Q: The target is the ubiquitin-like protein NEDD8: MLIKVKTLTGKEIEIDIEPTDKVERIKERVEEKEGIPPQQQRLIYSGKQMNDEKTAADYKIQGGSVLHLVLALRGGGGLGR

The starting binder is an antibody Fv: VH: QVQLVQSGAEVKKPGSSVKVSCKASGGTLSISMISWVRQAPGQGLEWMGWIIPIFGATNYAQKFQGRVIITADESSNTAYMELNSLKSEDTAVYYCAKNRLIKVPKYDVPAYTALDIWGQGTMVTVSS VL: DIVLTQTPLSLPVSLGDQASISCRSSQSLLDDDGYLIVHWYLQKPGQSPKLLIYKTSERESGVPDRFSGSGSGTDFTLKISRVEAEDLGVYFCSQMDMDLPFTFGAGTKLELK

The two are predicted to dock like this:
């Protein structure tokens, strides 16, 4: 299914994902398009910062859903490096 | 340039709730991250949570999870912090503060950083 | 949670002295892009905290160059080369990682001898 990743600067990134994809895999798809390491990405959907170990289905992401991207100033947040 | 003005001091009974407002001028709250930080008398600073109004996203410190509700009204450019089930230990000055949004040049994607603008603080006293 | 330990908690000085305040984190605060998440605030008596240094070493606009920040990993330092009366108050270090609770050091009171 096709989803959008949007930044506060108005940049939009379209990616193709499956409901079973973990958020960490979604971040890898963003890396393929933008070169941003997954550990520096922070994705927000439906008022929640998304957890890498959860799936798109866990957040009820559907085709046409919009995820929001901001960057972390600290890569890898502890042990998730 | 951005200024944050908070509502006035409040005296509350244990078990009640308080809702503190934080109105921004000279800039919009919508894309900001607004944090709430409290300081008990003679004590240090304690982060309570943040909101990013445009995303509808909140994050609460574990200590306050279930008692704090942080909201924003973009039309009035105002953030709110509601603390429920007040205890005497909740007596403190409550600050709203804005996290600075910077662009990370390598990726042209923004990041939130330090609390650059603080409100004047709101004293909340919880007493029998 | 990241614990920030400030030393000393009280720092008596004379005007014109050099002052140094330490902030140690319970975890390494390194990042891959060279951005550090340690920030310093000054709270003068009866006032809100004010941002002094952000990203470990960047002075906020209007902050005199007698203030400098440094550090990496777990060890961070704020230095004042020549203390002035307007510098008196409580200094807090902080870390602000969006994934974690924001945390502050307990504060260092800079006060006259």
């Amino acid at each position: 299914m096709l989803i959008k990743v949007k930044t506060l600067t108005g940049k939009e990134i379209e990616i193709d994902i499956e409901p079973t994809d973990k958020v960490e895999r979604i971040k890898e798809r963003v890396e393929e398009k933008e070169g941003i390491p997954p550990q520096q990405q922070r994705l927000i959907y439906s008022g929640k910062q998304m957890n890498d170990e959860k799936t798109a289905a866990d957040y009820k992401i559907q085709g046409g859903s919009v995820l929001h991207l901001v960057l972390a100033l600290r890569g890898g947040g502890g042990l998730g490096r | 340039q951005v200024q944050l003005v908070q509502s006035g001091a409040e005296v509350k009974k244990p078990g009640s709730s308080v809702k503190v407002s934080c109105k921004a001028s000279g800039g919009t709250l919508s894309i900001s991250m607004i944090s709430w930080v409290r300081q008990a008398p003679g004590q240090g600073l304690e982060w309570m949570g943040w909101i990013i109004p445009i995303f509808g996203a909140t994050n609460y410190a574990q200590k306050f999870q279930g008692r704090v509700i942080i909201t924003a009204d973009e039309s009035s450019n105002t953030a709110y912090m509601e603390l429920n089930s007040l205890k005497s230990e909740d007596t403190a000055v409550y600050y709203c503060a804005k996290n600075r949004l910077i662009k990370v040049p390598k990726y042209d994607v923004p990041a939130y950083t330090a609390l650059d603008i603080w409100g004047q603080g709101t004293m909340v006293t919880v007493s029998s | 949670d990241i614990v920030l330990t400030q030393t000393p908690l009280s720092l008596p000085v004379s005007l014109g002295d050099q002052a140094s305040i330490s902030c140690r984190s319970s975890q390494s605060l390194l990042d891959d892009d060279g951005y550090l998440i340690v920030h310093w605030y000054l709270q003068k008596p009866g006032q809100s905290p004010k941002l002094l240094i952000y990203k470990t070493s960047e002075r906020e606009s209007g902050v005199p160059d007698r203030f400098s920040g440094s550090g990496s990993g777990t060890d961070f330092t704020l230095k004042i080369s020549r203390v002035e009366a307007e510098d008196l108050g409580v200094y807090f270090c902080s870390q602000m990682d969006m994934d974690l609770p924001f945390t502050f050091g307990a504060g260092t009171k800079l006060e006259l001898k």

Where do they meet?

A: The site covers NEDD8's hydrophobic patch around L8, I44 and V70, the neighboring R42, and the tail around L73 and R74. Binder residues are marked HC or LC for heavy or light chain and numbered sequentially along each; unmarked residues are NEDD8's. All structures and outcomes here are computed, not measured.

Q: HC G56 grazes G47, HC A57 rests on it, LC Y35 lies against L73, and LC D99 pairs with R42 and Q49. Is HC G56→F/HC A57→E/LC Y35→K/LC D99→S predicted to improve on the start?

A: No, it is a large step backward, so the start remains our template, the best design so far. No reliable pose emerges, leaving no contacts to show which change is responsible.

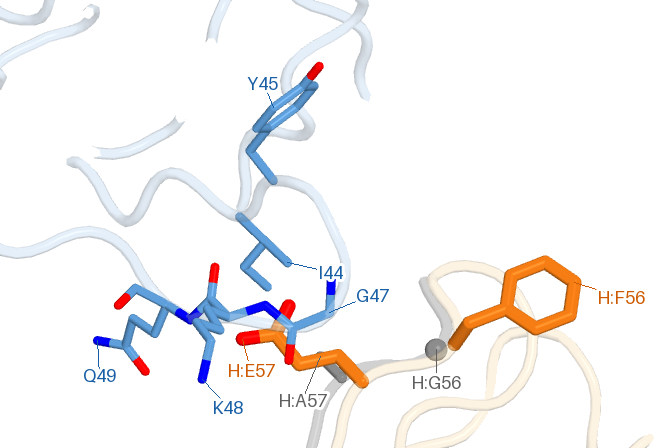
HC G56→F/HC A57→E is overlaid on the earlier pose near I44, G47 and K48, with old side chains gray, new ones orange and target residues blue. Only one of the repeated predictions is pictured each time, with dashes for its possible hydrogen bonds; a bond that most other predictions lack is treated as absent in the text.

Q: HC Y112 only brushes L8, V70, L71 and L73. Good or bad for predicted binding: HC Y112→F?

A: Neither, and the template stays. Phenylalanine settles against L8 and V70, but contacts come and go elsewhere, perhaps cancelling out.

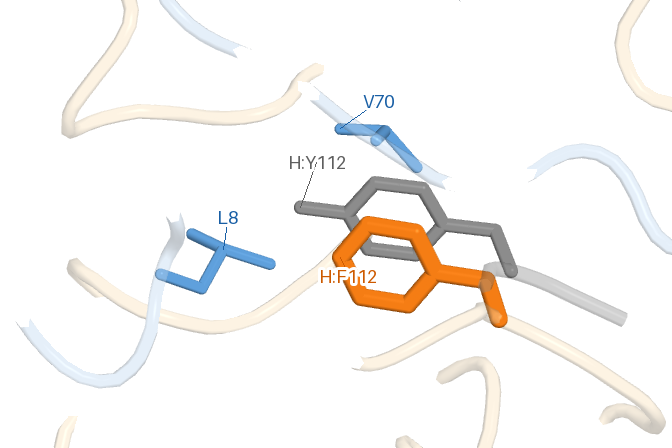
HC Y112→F is shown with L8 and V70.

Q: Could HC A111→W/LC S28→Y/LC D31→Q/LC D99→Q give a tighter hold? HC A111 touches L71 and L73, LC S28's backbone bonds to R74, LC D31 meets L73, and LC D99 holds R42 and Q49.

A: No, the predicted hold is far looser, and the mutant cannot be placed reliably. Crowding at HC 111 or losing the charge facing R42 could contribute.

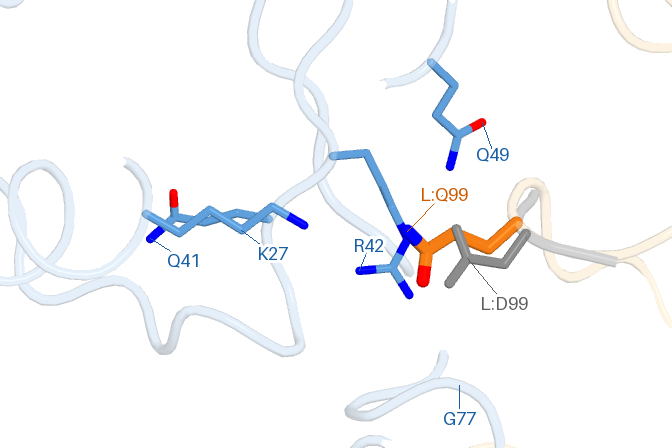
LC D99→Q is overlaid on the earlier pose near R42 and Q49.

Q: HC F55 covers L8, I44, H68 and V70. Is HC F55→I bad news for binding?

A: No, good news: predicted binding rises, and this becomes the template. Isoleucine keeps I44 and H68, while HC A57 reaches I44 and HC Y107 hydrogen-bonds to Q40. A smaller hydrophobic side chain may let this CDR-H2 loop sit more comfortably on the patch.

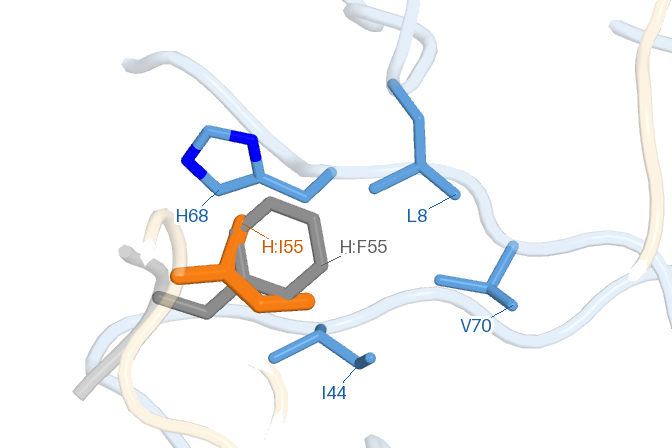
HC F55→I is shown with L8, I44, H68 and V70.

Q: In CDR-H3, HC P110 now rests on T9. Evaluate HC P110→V: better binder, worse or equivalent?

A: A better predicted binder, and the new template. The pose shifts: valine meets L8 and forms a backbone hydrogen bond with L71, HC I31 and HC I55 reach L8, and HC T58 pairs backbones with G47. Proline makes the same L71 bond in the starting design, so the gain probably reflects the overall fit.

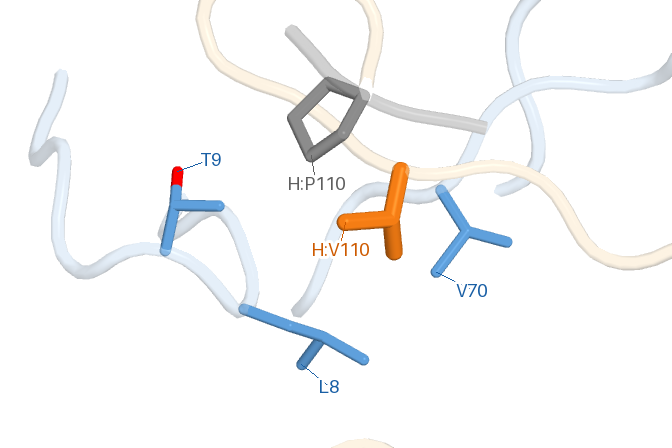
HC P110→V is shown with L8, T9 and V70.

Q: HC I31 touches L8; HC I55, L8, I44 and H68; HC D108, T7, T9 and K11; and LC M98, R42 and V70. Is HC I31→K/HC I55→F/HC D108→N/LC M98→V tighter or looser than the template?

A: Looser, as modelled. Phenylalanine still covers the patch, but lysine hardly reaches L8, valine hardly reaches R42, and asparagine keeps only a backbone bond to T9. These thinner contacts may share the blame.

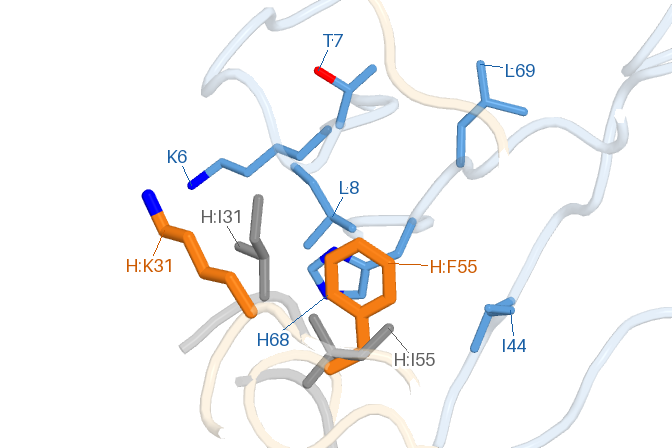
HC I31→K/HC I55→F is shown with T7, L8, I44 and H68.

Q: HC A111 nestles against L71 and L73. Is HC A111→T predicted to be an improvement?

A: No, a step backward. Threonine keeps both contacts and adds a hydrogen bond to L71's backbone, while LC D33 loses R74. This spot by the leucines may prefer something small and nonpolar.

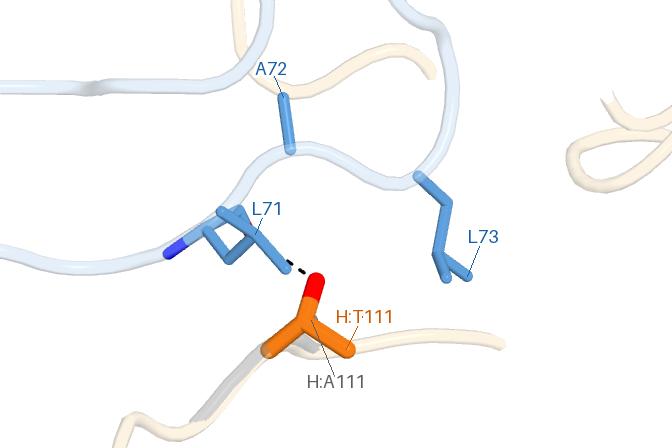
HC A111→T is shown with L71, A72 and L73.

Q: LC D33 touches R74 and hydrogen-bonds to the backbone of G75 and G76. Good or bad for binding: LC D33→Q?

A: Neither, by prediction, so aspartate stays. Glutamine instead meets P37, Q39 and Q40, hydrogen-bonding to Q40, apparently an even trade.

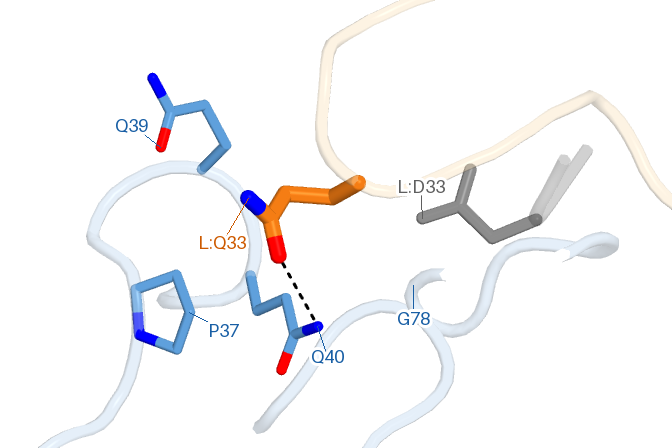
LC D33→Q is shown near P37, Q39 and Q40, with the old binder overlaid on the new pose.

Q: Could HC V104→I/HC V109→A/LC D32→S/LC M98→F tighten the hold? Both valines touch L71, HC V109 also meets T7 and L69, LC D32 has no stable partner, and LC M98 lies on R42 and V70.

A: Yes, the predicted hold is tighter, and all four changes enter the template. Isoleucine keeps L71, alanine keeps T7 and L71, serine skims G76 and G77, and phenylalanine spans R42, Q49 and V70. The broad ring may suit that surface, though no change is tested alone.

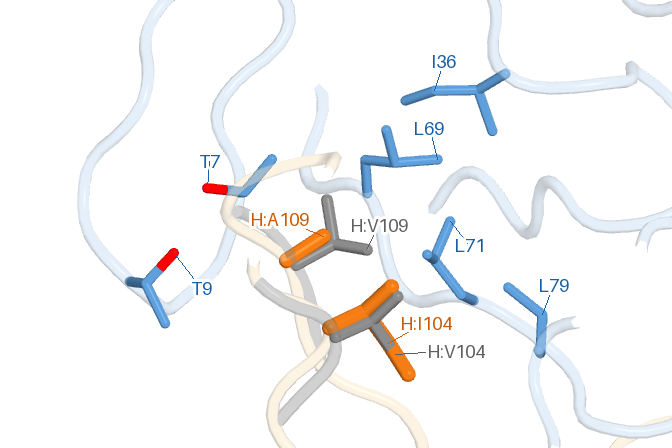
HC V104→I/HC V109→A is shown with T7, L69 and L71.

Q: Is HC I55→F/HC D108→N/HC V110→P/LC L36→V bad news? HC I55 sits on L8, I44 and H68, HC D108 engages T7, T9 and K11, HC V110 holds L8 and L71, and LC L36 touches L73.

A: Yes, predicted binding suffers badly. Phenylalanine and proline keep their predecessors' contacts, but the pose moves, asparagine only grazes T9, and both LC 36 and HC A111 lose L73. A weaker grip on the T9 loop and the tail is a plausible cause.

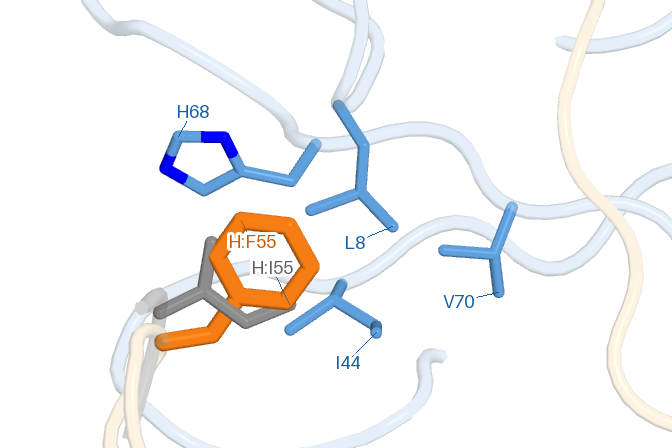
HC I55→F is shown with L8, I44, H68 and V70.

Q: LC S28 hydrogen-bonds to R74 through its backbone. Evaluate LC S28→W: better, worse or equivalent?

A: Equivalent in the prediction, so serine stays. Tryptophan finds no lasting contact, but LC L30 picks up R74 and LC Y35 pairs backbones with G75, which may compensate.

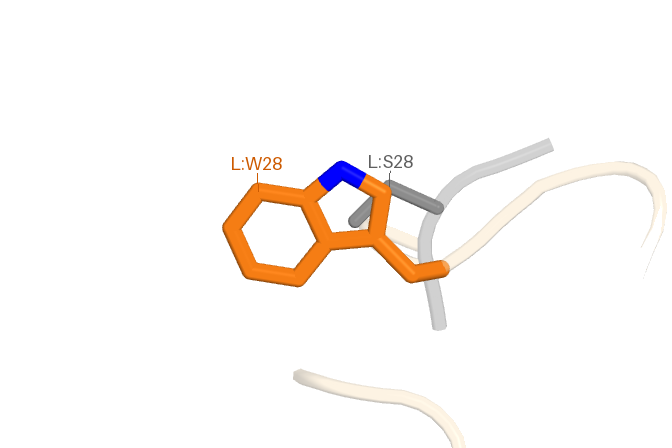
LC S28→W is shown with no target residue close enough to draw.

Q: In CDR-L3, LC D97 forms a salt bridge with R74. Is the LC D97→Y mutant tighter or looser than the template?

A: Far looser, as computed. Tyrosine lies against L79, the pose shifts, and the heavy chain loses contacts with L8, K48 and L73. The charge pair probably anchors the tail.

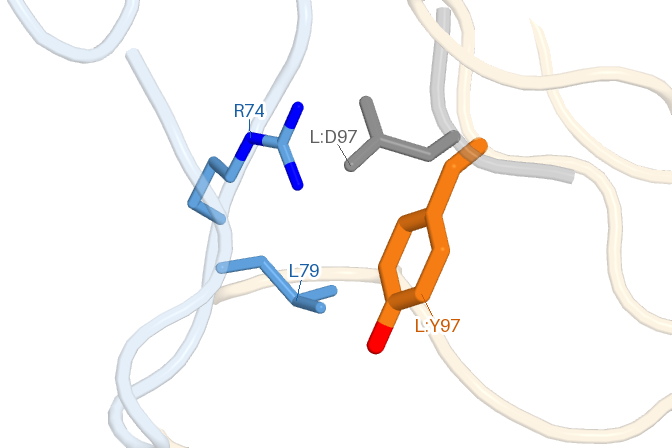
LC D97→Y is shown with R74 and L79.

Q: LC D99 salt-bridges R42 and hydrogen-bonds to Q49. Is LC D99→N predicted to improve on the template?

A: No, it is a step backward. Asparagine still touches R42 and bonds to Q49, but the salt bridge is gone. With shape so nearly preserved, charge is the likely difference.

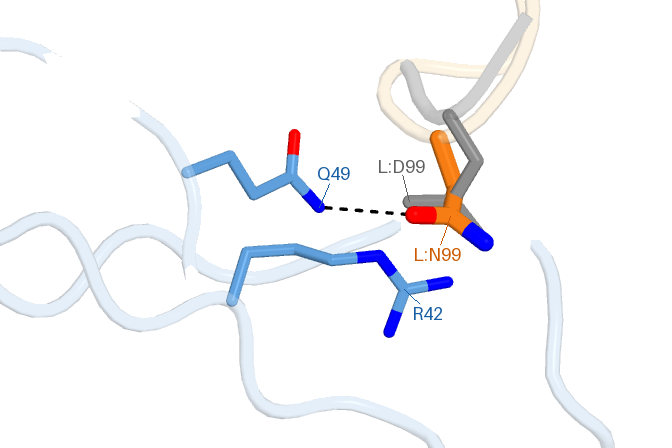
LC D99→N is shown with R42 and Q49.

Q: Good or bad: HC A57→H/HC D108→G/LC L29→Y/LC D99→N? HC A57 meets I44 and G47, HC D108 engages T7, T9 and K11, LC L29 brushes R74, and LC D99 holds R42 and Q49.

A: Very bad for predicted binding. Histidine bonds to G47's backbone and tyrosine to R74, but glycine keeps only backbone bonds, the R42 salt bridge disappears, and HC T58 releases G47 and K48. The new hydrogen bonds seemingly cannot cover those losses.

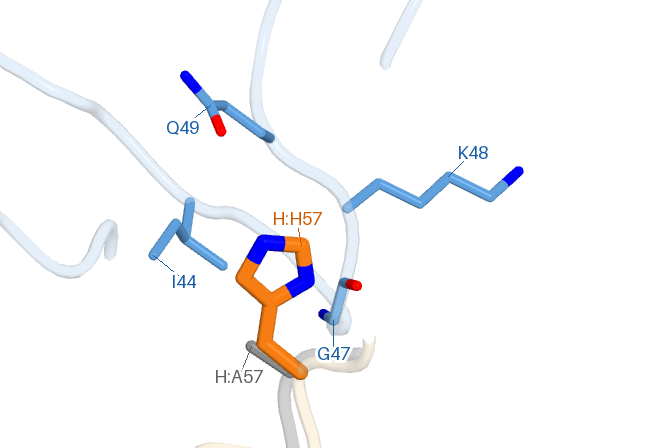
HC A57→H is shown with I44, G47, K48 and Q49.

Q: Could LC D97→N, replacing the aspartate paired with R74, give a tighter hold?

A: No, a looser one is predicted. Asparagine scarcely reaches R74, and LC S28 loses its bond to that arginine. As with tyrosine, the missing charge probably matters, though this closer substitute costs less.

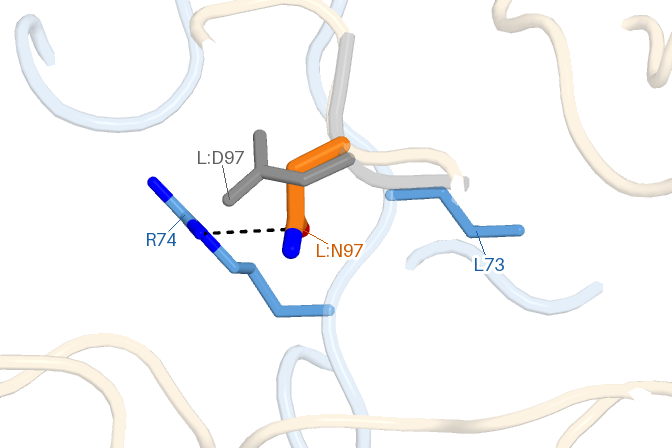
LC D97→N is shown with L73 and R74.

Q: In CDR-H1, HC I31 leans on L8. Is HC I31→W bad news?

A: Yes, modelled binding suffers. Tryptophan keeps L8, but HC I55 loses it and HC I102 loses L73, suggesting that the bulk disturbs packing elsewhere.

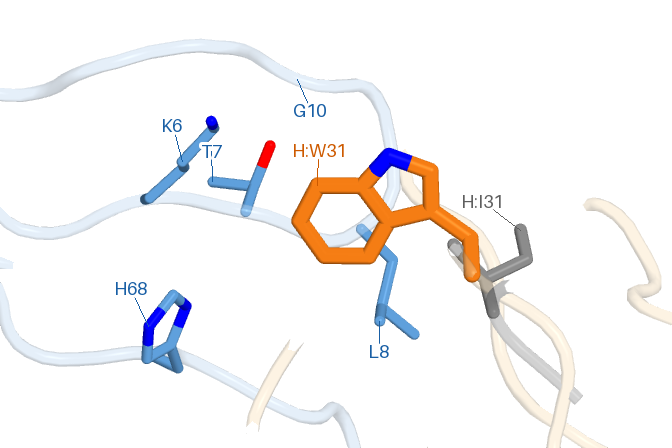
HC I31→W is shown with K6, L8 and H68.

Q: Which design comes out best overall?

A: The template carrying HC F55→I/HC V104→I/HC V109→A/HC P110→V/LC D32→S/LC M98→F. It is predicted to bind far better than the start, with a confidently modelled interface.

Its sequence is: VH: QVQLVQSGAEVKKPGSSVKVSCKASGGTLSISMISWVRQAPGQGLEWMGWIIPIIGATNYAQKFQGRVIITADESSNTAYMELNSLKSEDTAVYYCAKNRLIKIPKYDAVAYTALDIWGQGTMVTVSS VL: DIVLTQTPLSLPVSLGDQASISCRSSQSLLDSDGYLIVHWYLQKPGQSPKLLIYKTSERESGVPDRFSGSGSGTDFTLKISRVEAEDLGVYFCSQMDFDLPFTFGAGTKLELK

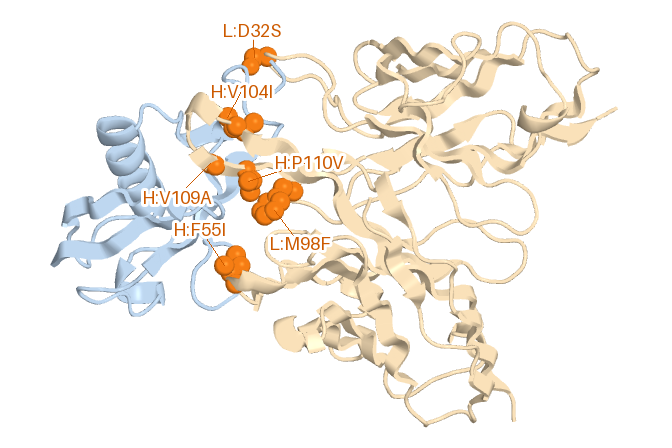
The whole final complex shows NEDD8 in pale blue and the binder in pale orange, with side chains that differ from the start as orange spheres.

Q: What does NEDD8 want from a binder?

A: The predictions favor aspartates at LC 97 and LC 99, facing R74 and R42; even asparagine falls short at either. Over L8, I44 and H68 they favor medium-sized, branched hydrophobic side chains: isoleucine at HC 31 and HC 55, and valine at HC 110. Alanine suits HC 111 beside L71 and L73. Phenylalanine at LC 98 and aspartate at HC 108 also look useful, though that evidence comes only from combined changes. The predictions argue against neutralizing the salt bridges, enlarging HC 111, or putting large rings at HC 31 or HC 55.